# Nanobody mutants against a Cro/C1-type helix-turn-helix domain protein

The target is a Cro/C1-type helix-turn-helix domain protein from unclassified Caudoviricetes.

Target sequence: MKSNKMNIPVSINVCCAKHGKSKKEFAEFLGIKSQTLSNWLGGRTKPNIFQLEMMAAFFEMTIDEFIKIGA

Starting nanobody, numbered sequentially rather than by an antibody scheme: QVKLQESGGGLVQPGGSLRLSCASSVPLSSFFVLGWYRQAPGKQRELVAGINRDGRTDYADSVKGRFTISRDDAKNTVFLQMNSLTTEDTAVYYCNARSLRRSGFRMYWGQGTQVTVSS

Structure prediction before any mutation:
Amino acid sequence: MKSNKMNIPVSINVCCAKHGKSKKEFAEFLGIKSQTLSNWLGGRTKPNIFQLEMMAAFFEMTIDEFIKIGA
Amino acid sequence: QVKLQESGGGLVQPGGSLRLSCASSVPLSSFFVLGWYRQAPGKQRELVAGINRDGRTDYADSVKGRFTISRDDAKNTVFLQMNSLTTEDTAVYYCNARSLRRSGFRMYWGQGTQVTVSS
């Protein structure tokens, strides 16, 4: 496997757009504050692996599928 | 009402071991993910270990190879086996669980248990 340079902000933005979900809906579903989401999208902090699984669950895909979208 | 209760903390010498327990008032299968977090004085709470419904685990880099998370669904209990402890492991350890509801994830915390590693 080559380095796939995960880009979680892109995965979030693309998936929200494709699924017609606002960032607010996304944050509420995950049970996170808007600042937490802002920090992830701005690259100031990174979600942990289980938060990534929760995101993938929101978009009804696997974690691998979710990560590849931003890669 | 979901309740999480930690036990097993205490004082231990460097190099020692402790096993933390987290008893759940509901079946563990109702949770999407269970985990252990810790918070040392003056520091932010950090993920130590987690386990999902399929039994997959992940660990913070600082504890890999020394700590093991496990679950016993029959006892509604999650465990954290901590080996080769160092003073940097001194913290309050919190059990955490997340359940998936129709309206989103719900998060639950235990009260915490103190682990002190000191000679």

All structures and effects on binding come from computational prediction, not measurement.

## CDR1 and the interface margins

F32Y/S103F lowers predicted affinity sharply. In the starting nanobody, F32 of CDR1 rests against the helical target residues E53, M54 and A57, while S103 of CDR3 grazes target E28 and F29. The mutant cannot be placed reliably on the target, so it is unclear whether the added hydroxyl or the new ring is responsible. The starting design is retained.

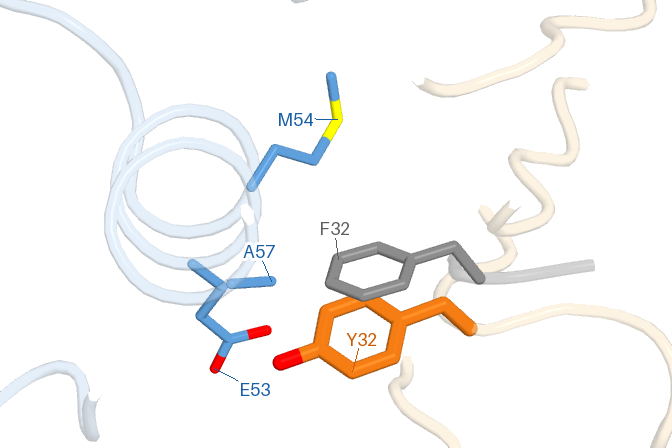
Binder mutation F32Y beside target E53, M54 and A57, with the old side chain in gray, the new one in orange and target residues in blue. Each close-up shows one of several predicted models, with close polar atoms joined by dashes; only those that persist from model to model count as bonds in the text.

With D54R/M107Q, predicted affinity rises, and this mutant becomes the best design so far. Neither binder position, 54 in CDR2 or 107 in CDR3, holds a steady contact before or after mutation, so contacts do not explain the gain. Replacing an acid with a base might suit the negative charge of target E53 at a distance.

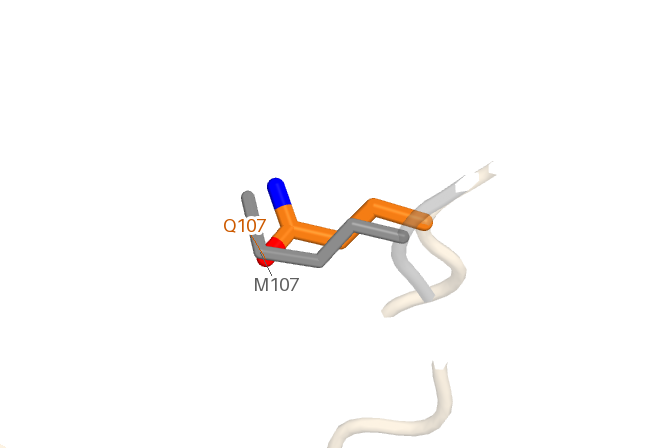
Binder mutation M107Q, with no target residue near enough to be drawn.

## CDR3 at target F29, and the CDR2 contacts

Adding R56L/F105Y gives a much lower predicted affinity, and the pair is dropped. Binder R56 in CDR2 lies against target I49 and forms a salt bridge with target E53, which leucine cannot make. Binder F105 in CDR3 contacts target F29, L30 and M54, and its backbone hydrogen-bonds to that of F29. The mutant has no dependable pose, and the effects of its mutations cannot be separated.

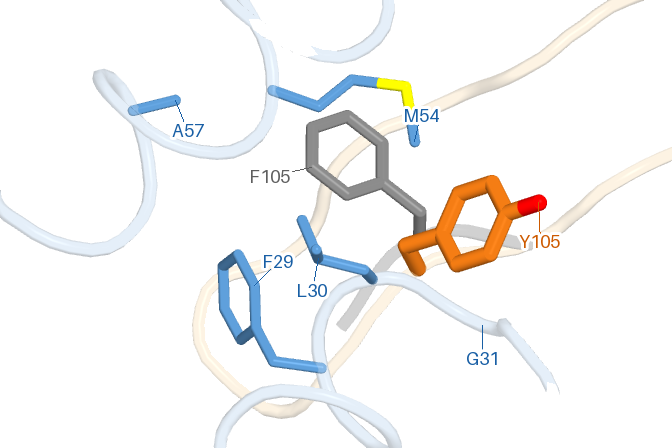
Binder mutation F105Y, overlaid on the earlier design's pose, with target F29, L30, G31, M54 and A57.

Predicted affinity also falls for R98K/F105Y, though less steeply, and the best design so far stands. Both original CDR3 side chains touch target M54. A shorter base and a more polar ring may fit this hydrophobic patch less well, but the mutant's placement is too uncertain to show new contacts.

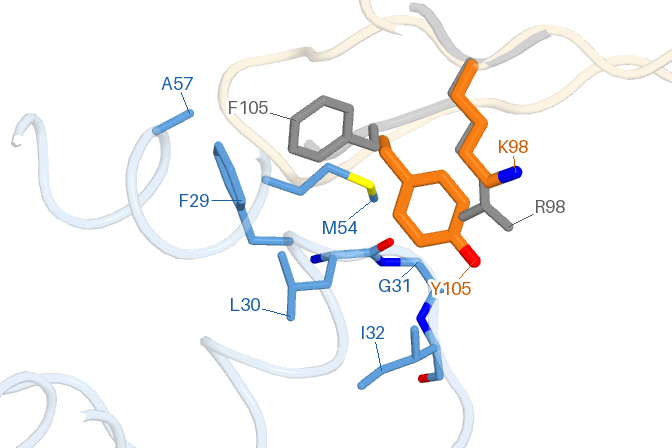
Binder mutations R98K/F105Y, overlaid on the earlier design's pose, with target F29 to I32, M54 and A57.

D58N/R98K/F105Y raises predicted affinity greatly, and all three mutations are carried forward. Binder D58 in CDR2 lay against target I49 and F50; the neutral N58 keeps the F50 contact and hydrogen-bonds to target N48. The pose shifts, bringing binder K98 onto target F29 and binder Y105 against target F29 and F58, without the former backbone hydrogen bond. Binder F32 trades target E53 for F29, while binder V33 reaches target M54 and framework Y37 reaches target G31.

Only D58N distinguishes this mutant from the preceding one, so it accounts for the reversal in this background. An amide can donate a hydrogen bond and is probably easier than a carboxylate to shelter beside an aromatic ring. Whether D58N would help without R98K/F105Y is untested.

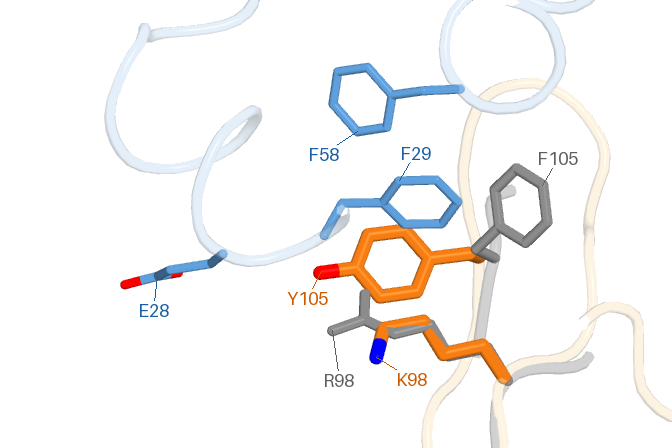
Binder mutations R98K/F105Y, with the old binder overlaid on the new pose, beside target E28, F29 and F58.

## CDR1 and CDR2 along the target helix bearing F50 and E53

For R54H/R56Y/L100A, predicted affinity is far lower than for the best design so far. In the shifted pose, binder R54 and R56 both form salt bridges with target E53, R56 also lies along target I49 and F50, and CDR3 residue L100 touches target F29. No reliable pose emerges for the mutant, which is discarded. Losing positive charge and trimming a hydrophobic side chain could both contribute.

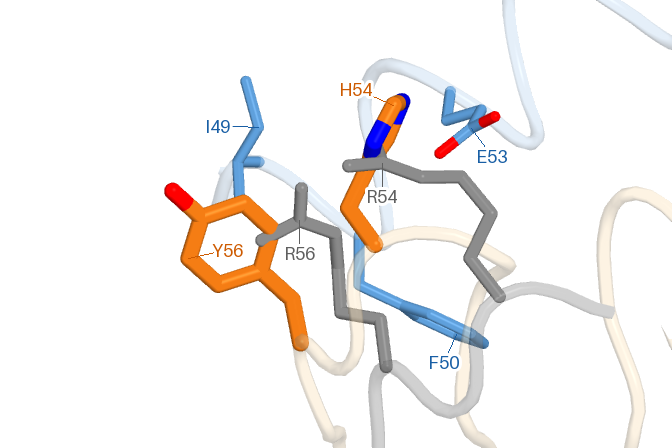
Binder mutations R54H/R56Y near target I49, F50 and E53.

I51V/N52G/R101K brings a large fall in predicted affinity and is not kept. Binder N52 in CDR2 contacts target F50 and hydrogen-bonds to target E53, whereas glycine merely brushes F50. Binder position 51 stays marginal, and R101K in CDR3 gives up a faint contact with target E60. Binder L100 gains target A57, but the backbone hydrogen bond between binder S103 and target E60 disappears. Loss of the N52 amide is a plausible cause, although it is not isolated.

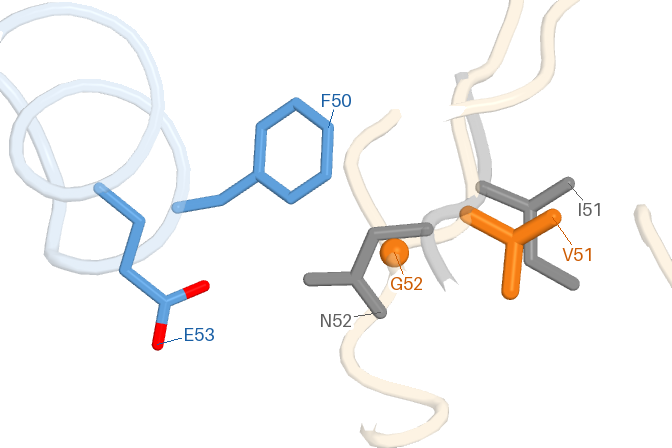
Binder mutations I51V/N52G near target F50 and E53.

Predicted affinity falls steeply with F32Y/R56L, which is set aside. Binder Y32 retains target M54 and A57 and hydrogen-bonds to the backbone of target E53, but leaves target F29. Binder L56 preserves the packing against target I49 and F50 without the salt bridge, suggesting that hydrophobic contact alone may not replace arginine. Binder L100 again gains target A57, while binder V33 loses target M54 and binder S103 loses its bond to target E60.

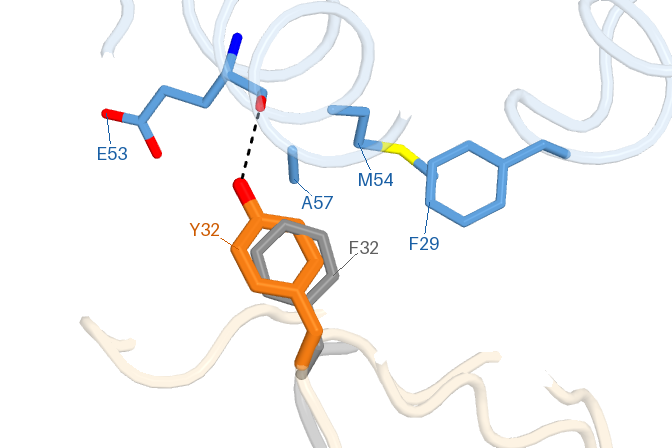
Binder mutation F32Y among target F29, E53, M54 and A57.

The V33D/G50I/Y105R mutant has a much lower predicted affinity and is rejected. Beforehand, binder V33 in CDR1 sits against target F50 and M54, binder G50 in CDR2 skims F50, and binder Y105 meets target F29 and F58. The mutant's pose is unresolved. Charges entering hydrophobic sites, or added bulk near target F50, are possible explanations.

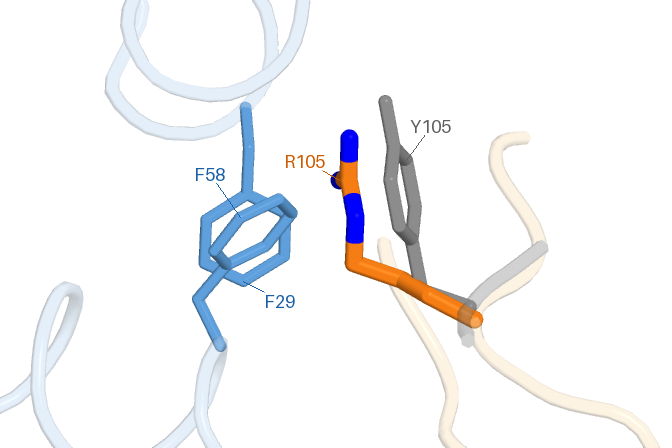
Binder mutation Y105R, overlaid on the earlier design's pose, with target F29 and F58.

S30R/F32Y lowers predicted affinity markedly, leaving the best design so far unchanged. Binder position 30 in CDR1 has no stable contact as either residue. Binder Y32 once more exchanges target F29 for a hydrogen bond to the target E53 backbone, and binder V33 parts from target M54. The repeated pattern suggests that accommodating the hydroxyl costs more in packing than its bond returns.

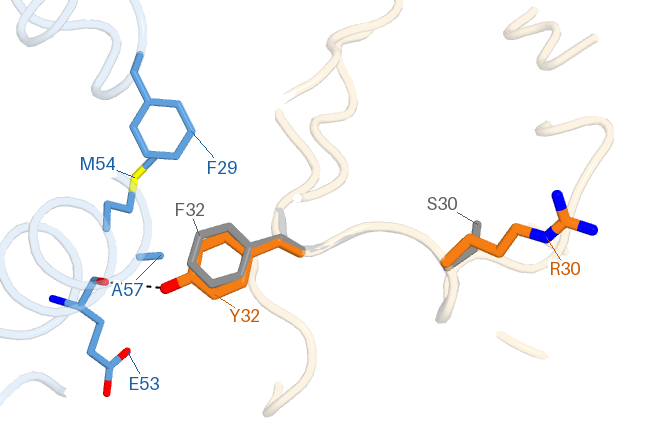
Binder mutations S30R/F32Y with target F29, E53, M54 and A57.

With F32Y/R56G, predicted affinity is again far lower, and neither mutation is kept. Glycine removes the binder side chain that spans target I49, F50 and E53, while tyrosine adds polarity to the ring facing target F29, M54 and A57. Without a trustworthy pose, the loss cannot be apportioned.

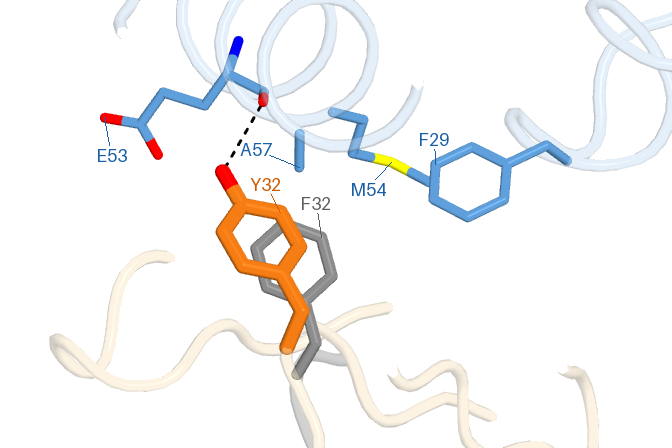
Binder mutation F32Y, drawn with target F29, E53, M54 and A57.

## CDR3 near target F58 and E60, and CDR2 near target N48 and F50

T57V/R102K/Y105I causes a large drop in predicted affinity and is discarded. Binder position 57 in CDR2 only grazes target F50 in either form, and R102K in CDR3 loses a marginal contact with target E60. Binder I105 still touches target F29 and F58, but binder F32 and V33 lose target M54, and binder L100 loses target F29. A branched side chain may support the surrounding packing less well than a flat ring.

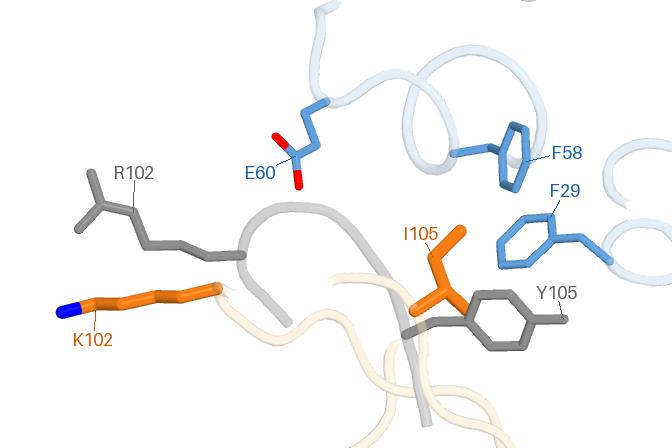
Binder mutations R102K/Y105I near target F29, F58 and E60.

Predicted affinity is much lower for N58L/Y105F, so the pair is not adopted. Binder L58 keeps target F50 but cannot make the side-chain hydrogen bond to target N48. Binder F105 holds target F29 and F58 and adds E28, to which binder Q107 now hydrogen-bonds. However, binder V33 loses target M54, binder R54 its salt bridge, and binder S103 its bond to target E60. The result fits a role for the N58 amide, though the missing tyrosine hydroxyl may also matter.

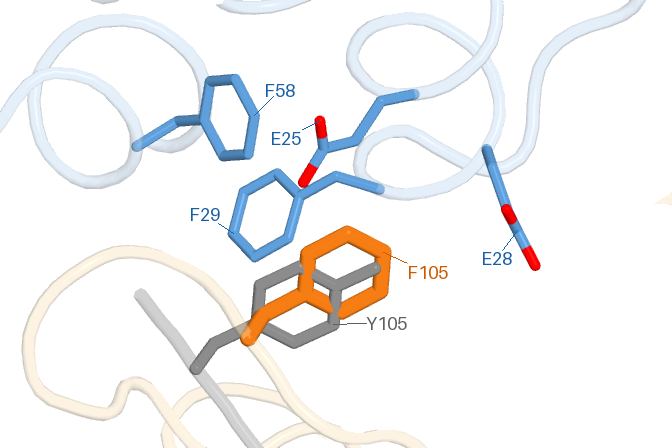
Binder mutation Y105F with target E25, E28, F29 and F58.

R56Y/T57V sends predicted affinity sharply down and is dropped. Where binder R56 contacted target I49 and F50 and paired with target E53, tyrosine makes only a glancing contact with F50. Binder V57 remains peripheral, and framework Y37 loses target G31. The arginine's combination of reach and charge is the likelier loss.

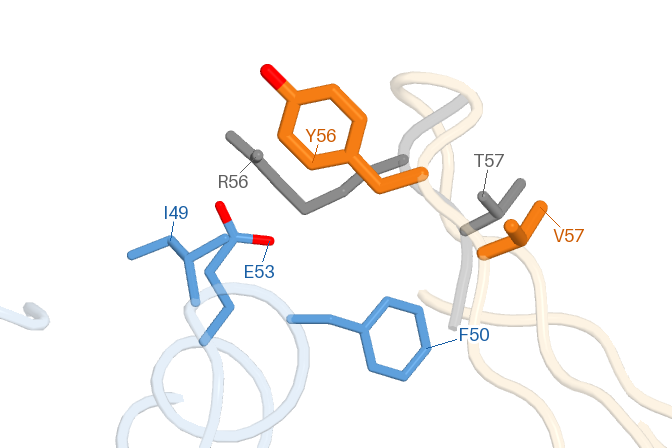
Binder mutations R56Y/T57V beside target I49, F50 and E53.

For R54K/Y105R, predicted affinity falls greatly, and the best design so far is retained. Binder K54 no longer forms the salt bridge to target E53. Binder R105 keeps target F29 and F58, hydrogen-bonds to the F58 backbone and pairs with target E60, but also approaches the positively charged target K21. Binder K98 and L100 gain target M54 and A57, respectively, while framework L47 loses target G31 and binder S103 loses its bond to E60. Repulsion and lost interactions may together outweigh the new bonds.

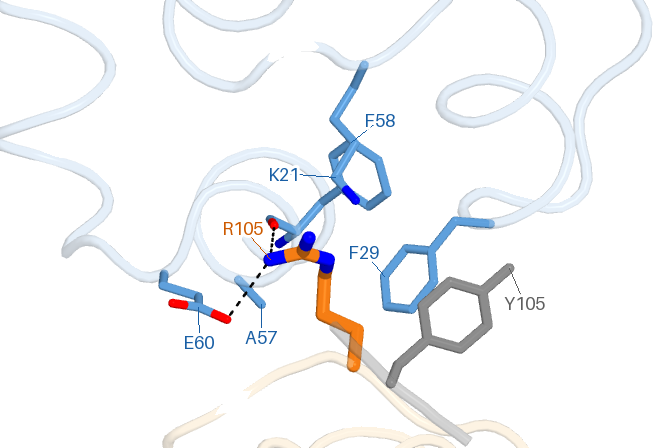
Binder mutation Y105R with target K21, F29, A57, F58 and E60.

R53S/S103G/R106D has a higher predicted affinity and becomes the best design so far. Binder positions 53 in CDR2 and 106 in CDR3 make no persistent contact before or after, and binder G103 preserves the backbone hydrogen bond to target E60. The contacts therefore leave the rise unexplained; altered loop flexibility or overall charge might contribute.

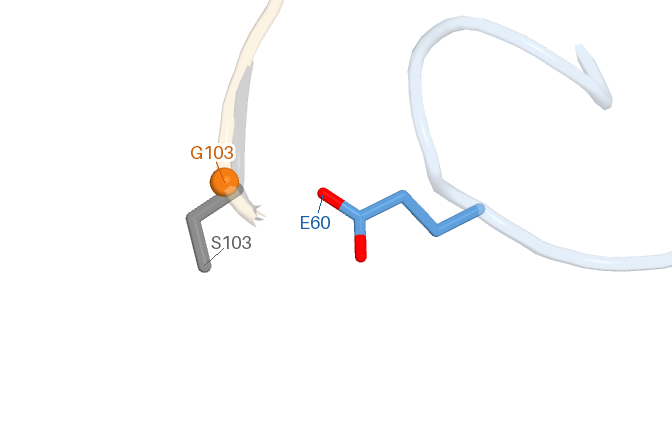
Binder mutation S103G beside target E60.

On that background, R54H/N58W/R101Y lowers predicted affinity steeply and is not kept. Binder W58 contacts target F50 but lacks the hydrogen bond to target N48, as leucine did. Binder R54, by now only brushing target E53, loses that contact as histidine, and binder position 101 remains at the fringe of target E60. Loss of the amide is again a reasonable, though unisolated, explanation.

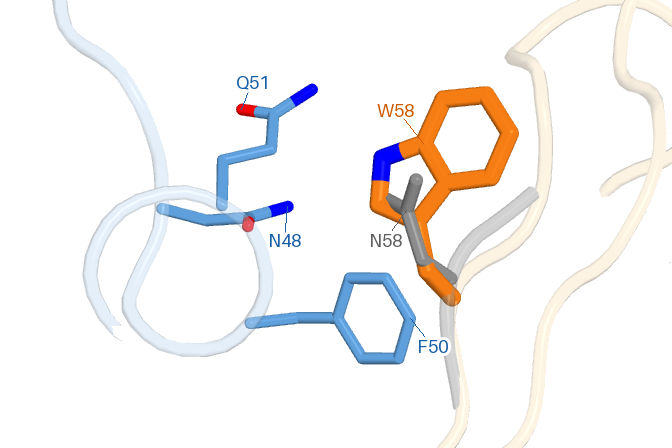
Binder mutation N58W near target N48, F50 and Q51.

## The whole interface

The best design overall is R53S/D54R/D58N/R98K/S103G/F105Y/R106D/M107Q. Its predicted affinity is far higher than that of the starting nanobody, and its interface is modelled with confidence.

Final sequence: QVKLQESGGGLVQPGGSLRLSCASSVPLSSFFVLGWYRQAPGKQRELVAGINSRGRTNYADSVKGRFTISRDDAKNTVFLQMNSLTTEDTAVYYCNAKSLRRGGYDQYWGQGTQVTVSS

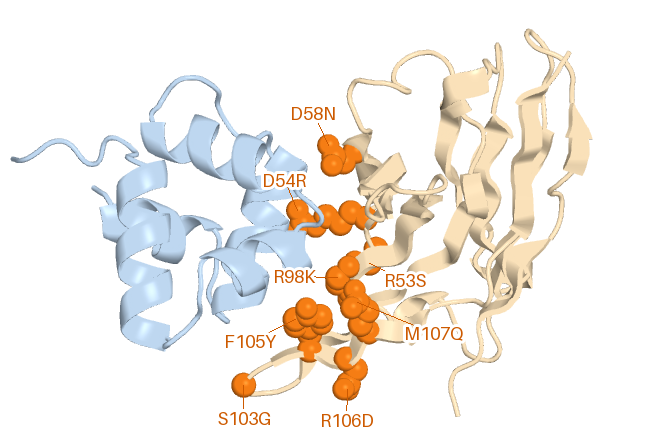
The final complex, with the target in pale blue, the binder in pale orange and side chains that differ from the start as orange spheres.

The predictions favor a binder that covers the target's hydrophobic F29, F50, M54, A57 and F58. Binder F32, V33 and L100 provide nonpolar side chains, joined by the aromatic Y105 and the long chain of K98, while framework Y37 and L47 rest against target G31. Around this packing, the favored design has neutral amides at binder 58 and 52 for target N48 and E53, respectively. It also has an arginine at binder 56 that lies along target I49 and F50 and pairs with E53, and a small residue at binder 103 with a backbone hydrogen bond to target E60.

The predictions disfavor an acidic or hydrophobic residue at binder 58, tyrosine at 32, glycine at 52, aspartate at 33, every tested replacement of R56, and arginine or isoleucine at 105. Apart from D58N, these preferences are inferred from combined mutations. Across the series, a new hydrogen bond or salt bridge does not ensure higher predicted affinity when existing packing or polar contacts are lost with it.